# Substitutions in a minibinder against a Chloroflexota pyruvate:ferredoxin oxidoreductase core domain-containing protein

Target sequence: MGIIASGSADPAVQEARDLLAKQGIKTDYLRIRSLPFDTEVEDFLKKHEQLVVLDINRDGQLNQLLTMTYPVYSEKTTSLAHLDGLPLNAKWVETHILSLVEVK

Starting binder sequence: NIEDLSEEDREYYYVFAQVARIAVKKLLKKKGGSPDEIEEEVTKIVRRVMRRVGVPNPEEILELVVEVIRKLLEEQ

In silico complex, binder last:
């Protein structure tokens, strides 16, 4: 399971990864720091069979940019866009990752 | 009723409603299956994740989330 997020989601992702590891769920994490995307981004997309893109906005703008740039990986990618009125915290991230692991 | 939930339970409802929507979509695409089979599977996933996360009052929230699942499957 590979997690992609921007800097504003980083604290929530870091804490969620700790919680998931305690439950025996291994994750890999790529923090997007700048645009345009560098080769590290595509390498990360290639090496994971399942990917999650965390967006801090309901439009899923990071996922849209990734899909436009690297459309071949879109089928293994799930967009998780934050909903207005919910806190973007580790619980939100953990809950979604756990559910995706169960669904496959 | 969603308005009867505490603020904490309402937050769990919204997160798990979103979880359910994603799970229904993925299972319909991947497996097909009857609406009843998909409802049962998504309900089972939601209940299991609620337990792993430690949701304090899961049954009331689950009941509302199951209604979301049923509506999504009716729209198919």
């Amino acid at each position: 399971m590979g997690i992609i997020a921007s800097g504003s989601a980083d604290p929530a992702v870091q804490e969620a990864r700790d919680l998931l590891a305690k439950q025996g769920i291994k994750t890999d994490y790529l923090r997007i720091r700048s645009l345009p995307f560098d080769t590290e981004v595509e390498d990360f997309l290639k090496k994971h069979e399942q990917l999650v893109v965390l967006d801090i906005n309901r439009d899923g703008q990071l996922n849209q940019l990734l899909t436009m740039t690297y459309p071949v990986y879109s089928e293994k990618t799930t967009s998780l866009a934050h909903l207005d009125g919910l806190p973007l915290n580790a619980k939100w991230v953990e809950t979604h990752i756990l559910s995706l692991v169960e669904v496959k | 009723n969603i308005e009867d939930l505490s603020e904490e339970d309402r937050e769990y409802y919204y997160v798990f409603a979103q979880v359910a929507r994603i799970a229904v979509k993925k299972l319909l695409k991947k497996k097909g299956g009857s609406p009843d089979e998909i409802e049962e599977e998504v309900t089972k996933i939601v209940r299991r994740v609620m337990r792993r996360v430690g949701v304090p009052n899961p049954e009331e929230i689950l009941e509302l989330v199951v209604e979301v699942i049923r509506k999504l499957l009716e729209e198919q």

All structures and effects described here are computed predictions, and none has been checked by experiment.

## Contacts along binder helices 1 and 2

Step 1 combines p.Gln18Glu, p.Ile22Thr, p.Lys30Ile and p.Ile45Val, and predicted affinity falls sharply. Binder Gln18, in helix 1, hydrogen-bonds to target Trp92, His96 and the Ala81 backbone; of these bonds, glutamate keeps only the one to Trp92. Binder Ile30 loses lysine's bond to the target Lys104 backbone, Thr22 makes no lasting contact, and Val45 packs as isoleucine does. The lost bonds may matter, but no substitution can be singled out.

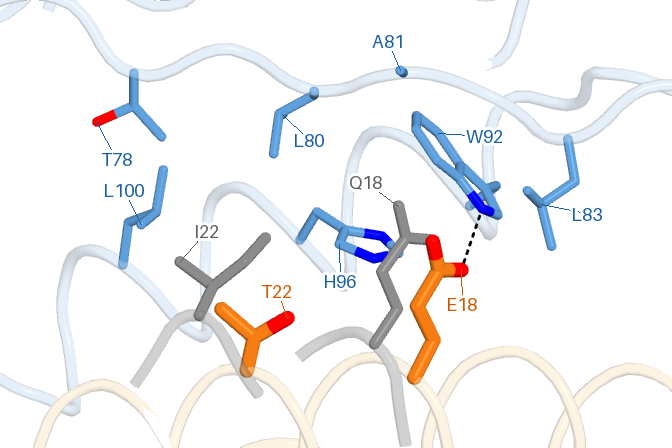
Binder p.Gln18Glu and p.Ile22Thr near target Ala81, Trp92 and His96, with old side chains in gray, new ones in orange and target residues in blue. Dashes in these pictures mark polar contacts in a single prediction; some don't hold up in repeat predictions, and the text doesn't count them.

Step 2, with p.Lys26Asp, p.Leu27Phe, p.Arg48Asn and p.Val49Leu, ranks far worse. No reliable binding arrangement emerges, so the new contacts are unknown. The set removes binder Lys26, which hydrogen-bonds to target Thr78, and binder Arg48, which forms a salt bridge with target Glu102.

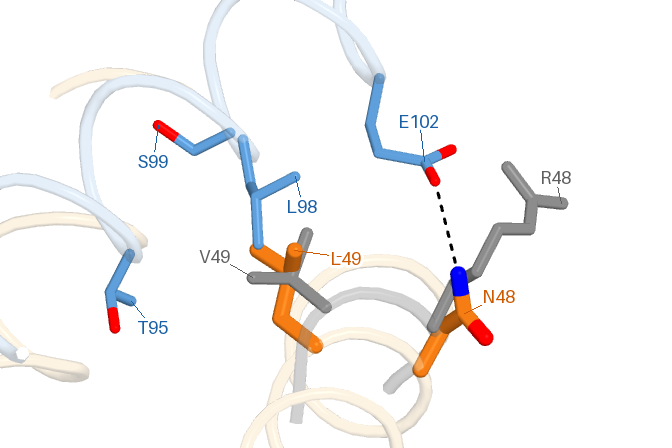
Binder p.Val49Leu and p.Arg48Asn with target Thr95, Leu98, Ser99 and Glu102.

In step 3, p.Lys30Arg leaves predicted affinity about unchanged. This binder loop residue trades a hydrogen bond to the target Lys104 backbone for a glancing contact with Val103 and Lys104, suggesting that the bond contributes little.

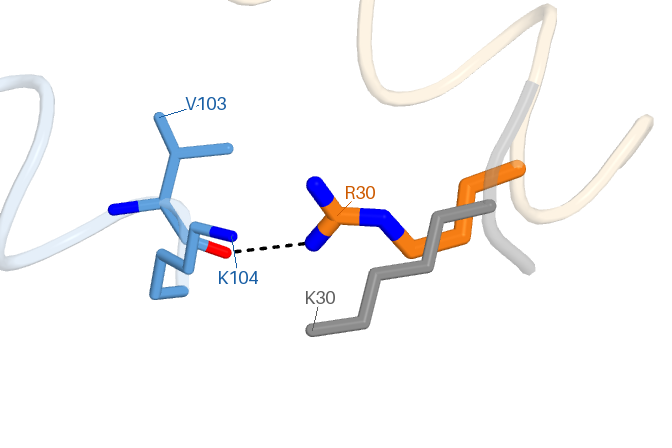
Binder p.Lys30Arg beside target Val103 and Lys104.

With p.Tyr14Val, p.Val19His, p.Ile45Val and p.Val53Asn, step 4 is predicted to bind much more weakly. The original residues all pack against the target, including binder Val19 against target His96 and Ser99, and binder Val53 against target Thr95. Polar replacements may disturb that packing, but the modelled complex is too uncertain to tell.

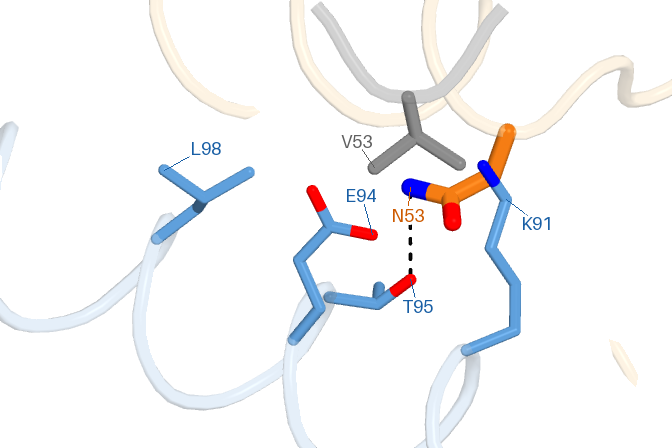
Binder p.Val53Asn with target Lys91, Glu94, Thr95 and Leu98.

Step 5 introduces p.Gln18Tyr, p.Ile22Tyr, p.Leu27Ala and p.Val53Leu and ranks far worse. Binder Tyr18 exchanges glutamine's hydrogen bonds for one to the target Ser79 backbone, Tyr22 packs against target Leu100 and Val103, and Leu53 gains target Glu94 and Leu98. However, the binder shifts, Ala27 loses target Val103, and Lys26 leaves target Thr78. The bulky rings may force the move.

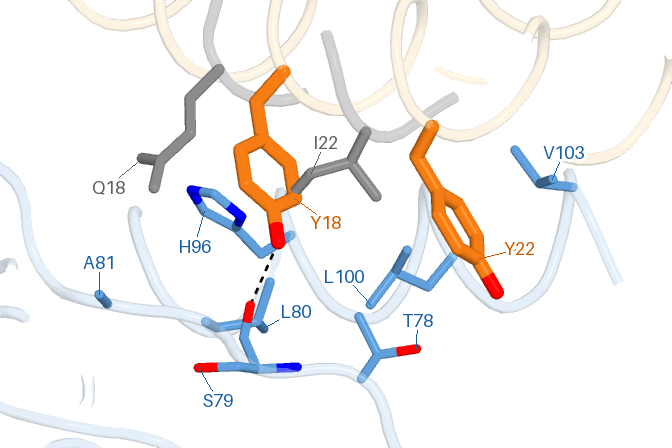
Binder p.Gln18Tyr and p.Ile22Tyr among target Ser79, Leu80, His96, Leu100 and Val103.

## The N-terminal half of binder helix 1

Step 6, p.Glu11Asp, ranks about level with the starting binder, which is still the working design. The shorter acid keeps its contact with target Leu86 but loses Pro87, apparently at little cost.

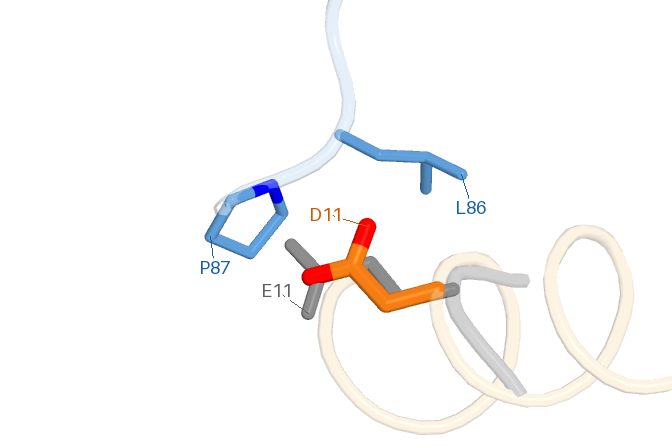
Binder p.Glu11Asp beside target Leu86 and Pro87.

In step 7, p.Val15Ile is predicted to bind more tightly and enters the working design. Valine packs against target Trp92 and Thr95, and isoleucine also reaches Lys91. Its extra carbon probably fills space along this target helix while preserving a branched, nonpolar shape.

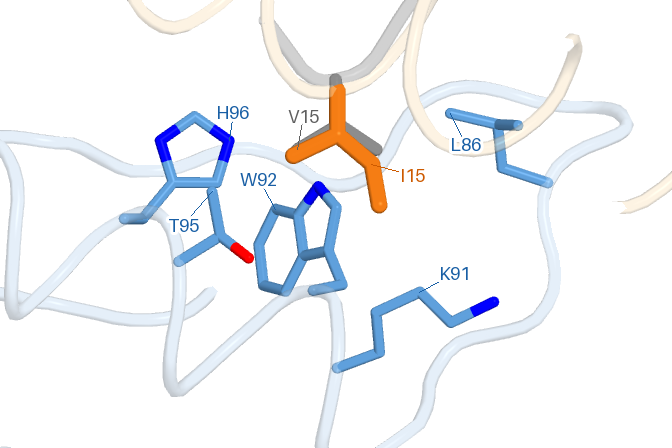
Binder p.Val15Ile with target Lys91, Trp92 and Thr95.

Predicted affinity falls in step 8, with p.Phe16Ile. The phenylalanine ring rests against target Thr95, whereas isoleucine only grazes it, probably for lack of reach.

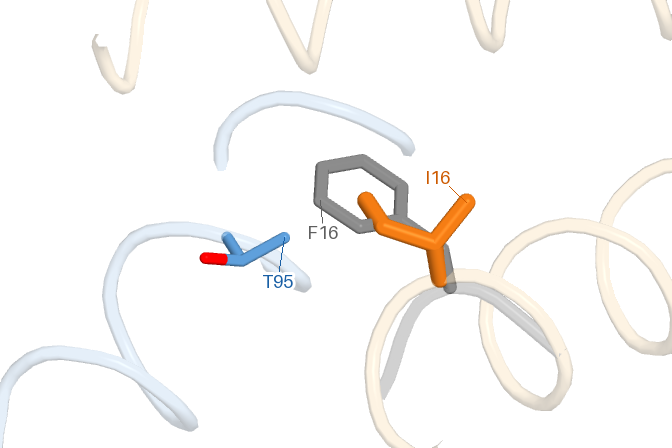
Binder p.Phe16Ile beside target Thr95.

Step 9, p.Phe16Trp, ranks worse. Tryptophan still packs against target Thr95, but binder Glu11, Tyr12 and Ile15 lose packing against target Pro87, Lys91 and Thr95, respectively. The larger ring may displace its neighbours, so phenylalanine seems the best fit of the residues tried.

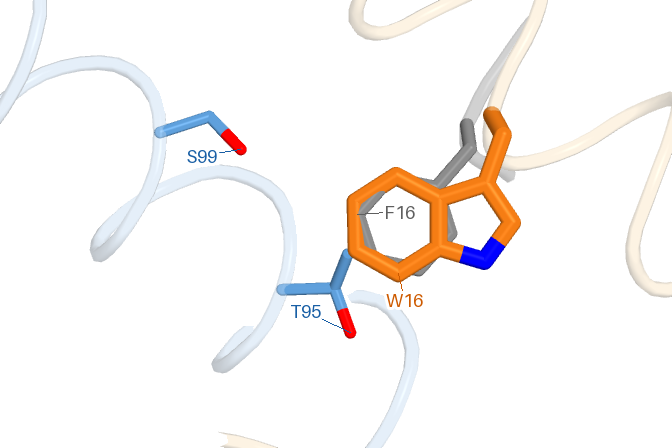
Binder p.Phe16Trp with target Thr95 and Ser99.

## Polar sites around target Thr78, Thr95 and His96

Step 10 combines p.Glu11Gln, p.Tyr12Phe, p.Val19Thr and p.Lys26Arg and is predicted to bind far more weakly. Neutral binder Gln11 loses the salt bridge that glutamate makes with target Lys91 in the working design, while Phe12 keeps packing there. Binder Thr19 gains a hydrogen bond to target Ser99 but leaves His96. Binder Arg26 still bonds to target Thr78 but no longer packs against it or Leu100. Binder Gln18 also loses bonds, so the cause is unresolved.

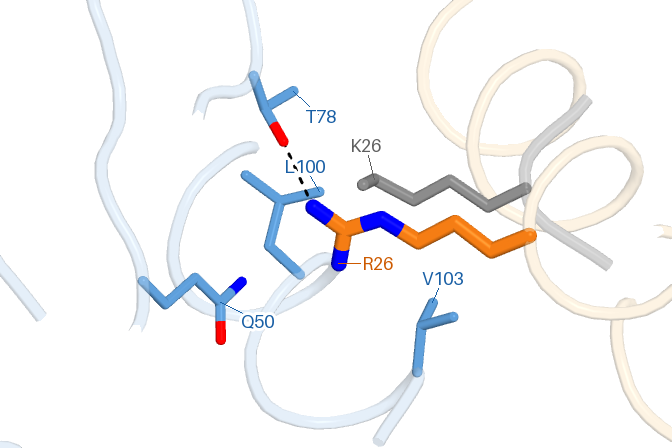
Binder p.Lys26Arg with target Gln50, Thr78, Leu100 and Val103.

In step 11, p.Lys26Trp alone makes predicted affinity fall steeply. Lysine hydrogen-bonds to target Thr78 and packs against Thr78, Leu100 and Val103; tryptophan lies against only Val103 and Lys104. The site appears to suit a slender, flexible chain with a donor at its tip.

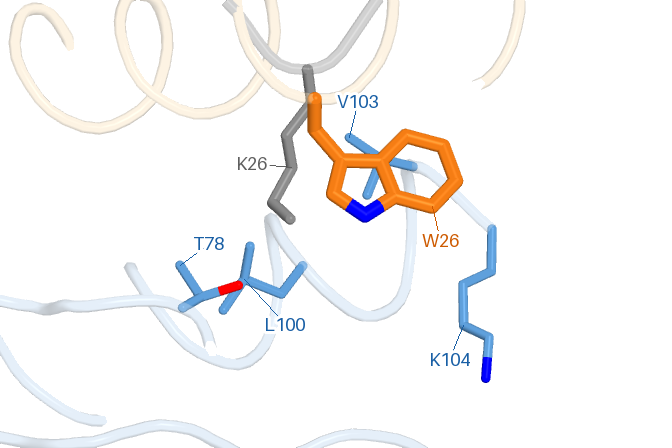
Binder p.Lys26Trp with target Thr78, Leu100, Val103 and Lys104.

Step 12 makes p.Val53Asn on its own and ranks far worse. Valine, in binder helix 2, now only brushes target Glu94, Thr95 and Leu98, while asparagine hydrogen-bonds to Thr95. The new bond may not repay the cost of drawing a short polar side chain out of water beside Leu98.

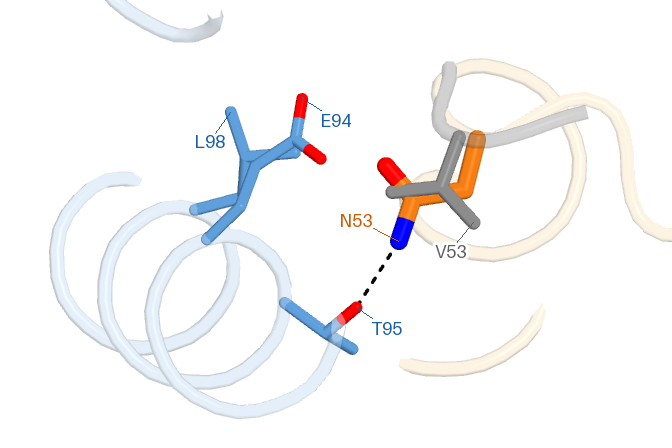
Binder p.Val53Asn near target Glu94, Thr95 and Leu98.

With p.Gln18Ser in step 13, predicted affinity rises, and the substitution joins the working design. Serine keeps the hydrogen bond to target His96 but gives up glutamine's contacts with Ala81, Leu83 and Trp92. Elsewhere, binder Glu11 gains a bond to target Asn89, and binder Val19 packs against target Thr95. The smaller residue may let the helix settle more favourably.

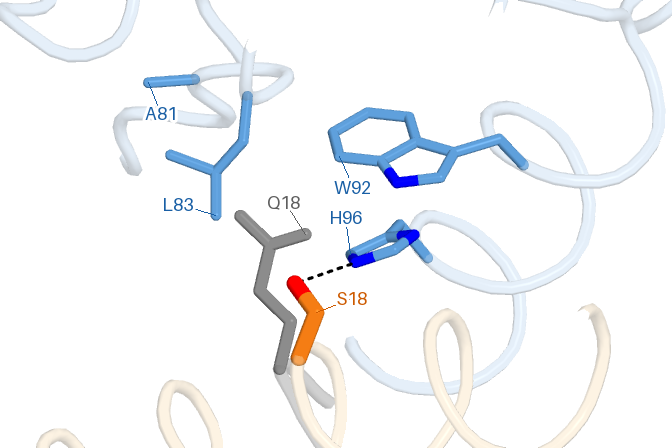
Binder p.Gln18Ser with target Ala81, Leu83, Trp92 and His96.

Step 14, p.Ser18Leu, is predicted to bind much more weakly. Leucine packs against target His96, but its side chain cannot hydrogen-bond, and the new contacts of binder Glu11 and Val19 disappear. Together with the glutamine result, this suggests that the site prefers a residue both small and polar.

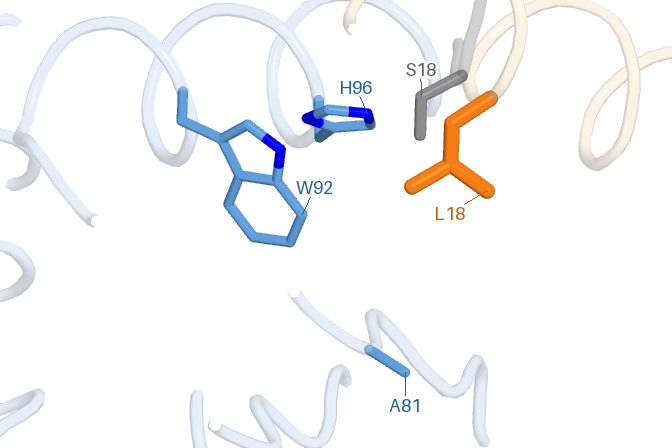
Binder p.Ser18Leu with target Ala81, Trp92 and His96.

## The interface margins and binder helix 3

Step 15, with p.Tyr12Arg, p.Leu27Thr, p.Val49Leu and p.Arg52Asp, ranks worse. Binder Leu49 retains valine's partners, but Arg12 loses target Lys91 and Thr27 loses target Val103. Binder Asp52 gives up arginine's hydrogen bonds to target Gln23, packing against Leu98 and salt bridge with Glu102. Placing like charges near target Lys91 and Glu102 may contribute, though neither change is tested alone.

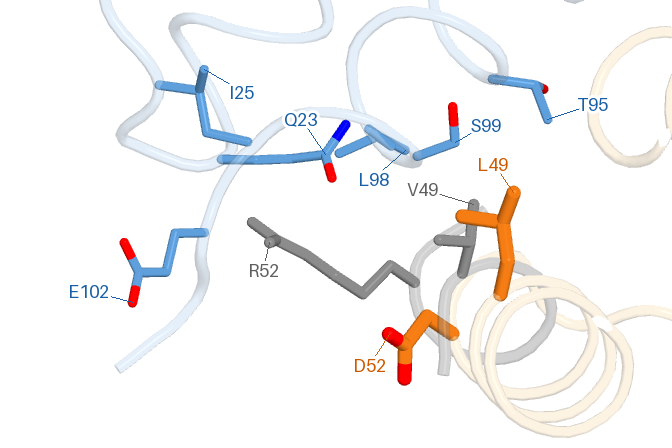
Binder p.Val49Leu and p.Arg52Asp with target Gln23, Leu98, Ser99 and Glu102.

Step 16 brings together p.Tyr12Trp, p.Ile22Val, p.Lys30Arg and p.Val53Lys; it is predicted to bind more tightly and becomes the working design. Binder Trp12 keeps the packing against target Lys91, and Val22 settles against target Leu80, which isoleucine only skims. Binder Arg30 keeps the backbone bond to target Lys104 and adds packing. Binder Lys53 packs against target Glu94 and Leu98 and forms a salt bridge with Glu94. Unlike asparagine, lysine offers a long nonpolar stem and a complementary charge. This may help, but the gain belongs to the whole set.

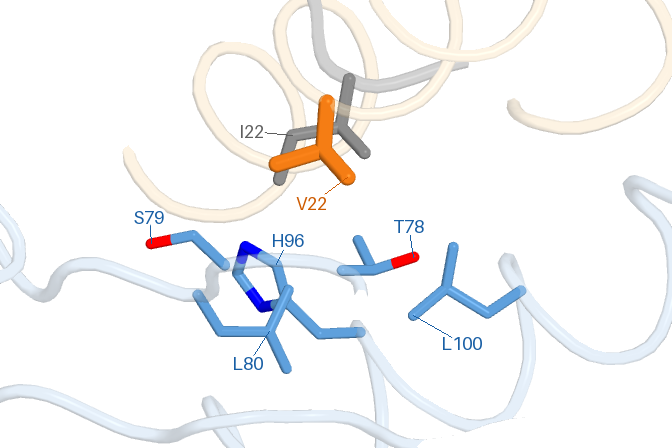
Binder p.Ile22Val with target Thr78, Ser79, Leu80, His96 and Leu100.

In step 17, p.Glu74Ala leaves predicted affinity essentially unchanged and is not retained. Neither residue at this helix 3 position makes lasting contact with the target.

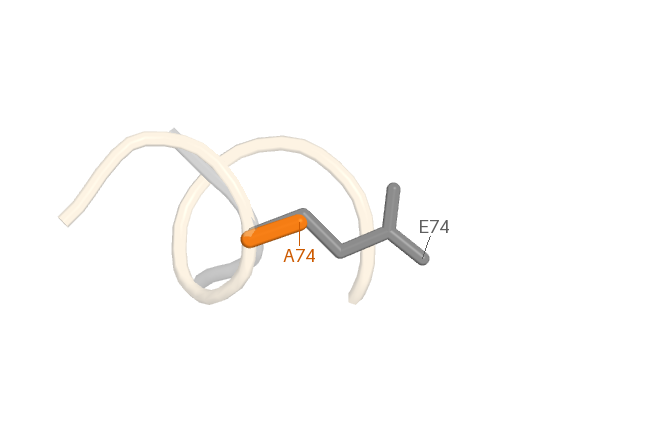
Binder p.Glu74Ala, with no target residue near enough to be drawn.

## What the target favours

The best design, from step 16, carries p.Tyr12Trp, p.Val15Ile, p.Gln18Ser, p.Ile22Val, p.Lys30Arg and p.Val53Lys. It ranks far better than the starting binder, and its interface is predicted with confidence.

Final binder sequence: NIEDLSEEDREWYYIFASVARVAVKKLLKRKGGSPDEIEEEVTKIVRRVMRRKGVPNPEEILELVVEVIRKLLEEQ

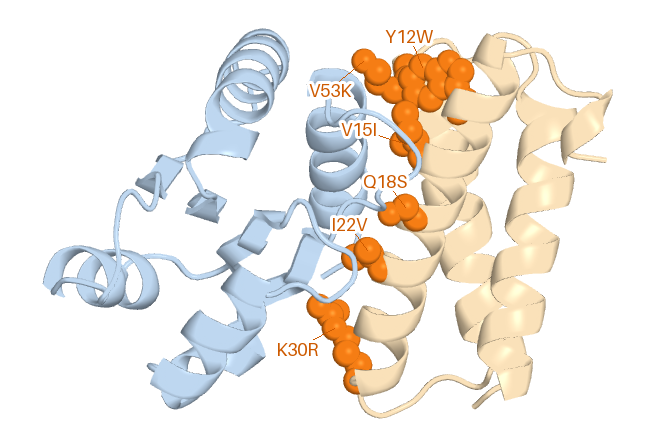
The whole final complex, with the target in pale blue, the binder in pale orange and side chains that differ from the start as orange spheres.

The predictions favour closely fitted nonpolar residues along the target helix from Lys91 to Glu102. Single substitutions support isoleucine at binder position 15, against target Lys91, Trp92 and Thr95, and phenylalanine at 16, against Thr95. They also support a small hydrogen-bonding residue at 18, facing target His96, and lysine at 26, reaching target Thr78.

Other preferences rest on modelled contacts and combined substitutions. Binder Val19, Val22, Leu27, Ile45 and Val49 supply further nonpolar packing. An acid at binder position 11 and an aromatic ring at 12 meet target Lys91, while long basic residues at 48, 52 and 53 face target Glu102, Gln23 and Glu94, respectively. Binder position 30 accepts lysine or arginine.

The predictions disfavour isoleucine or tryptophan at binder position 16, leucine at 18, tryptophan at 26 and asparagine at 53. An added hydrogen bond does not guarantee a better rank against this target, and size and polarity appear to matter more than the number of contacts.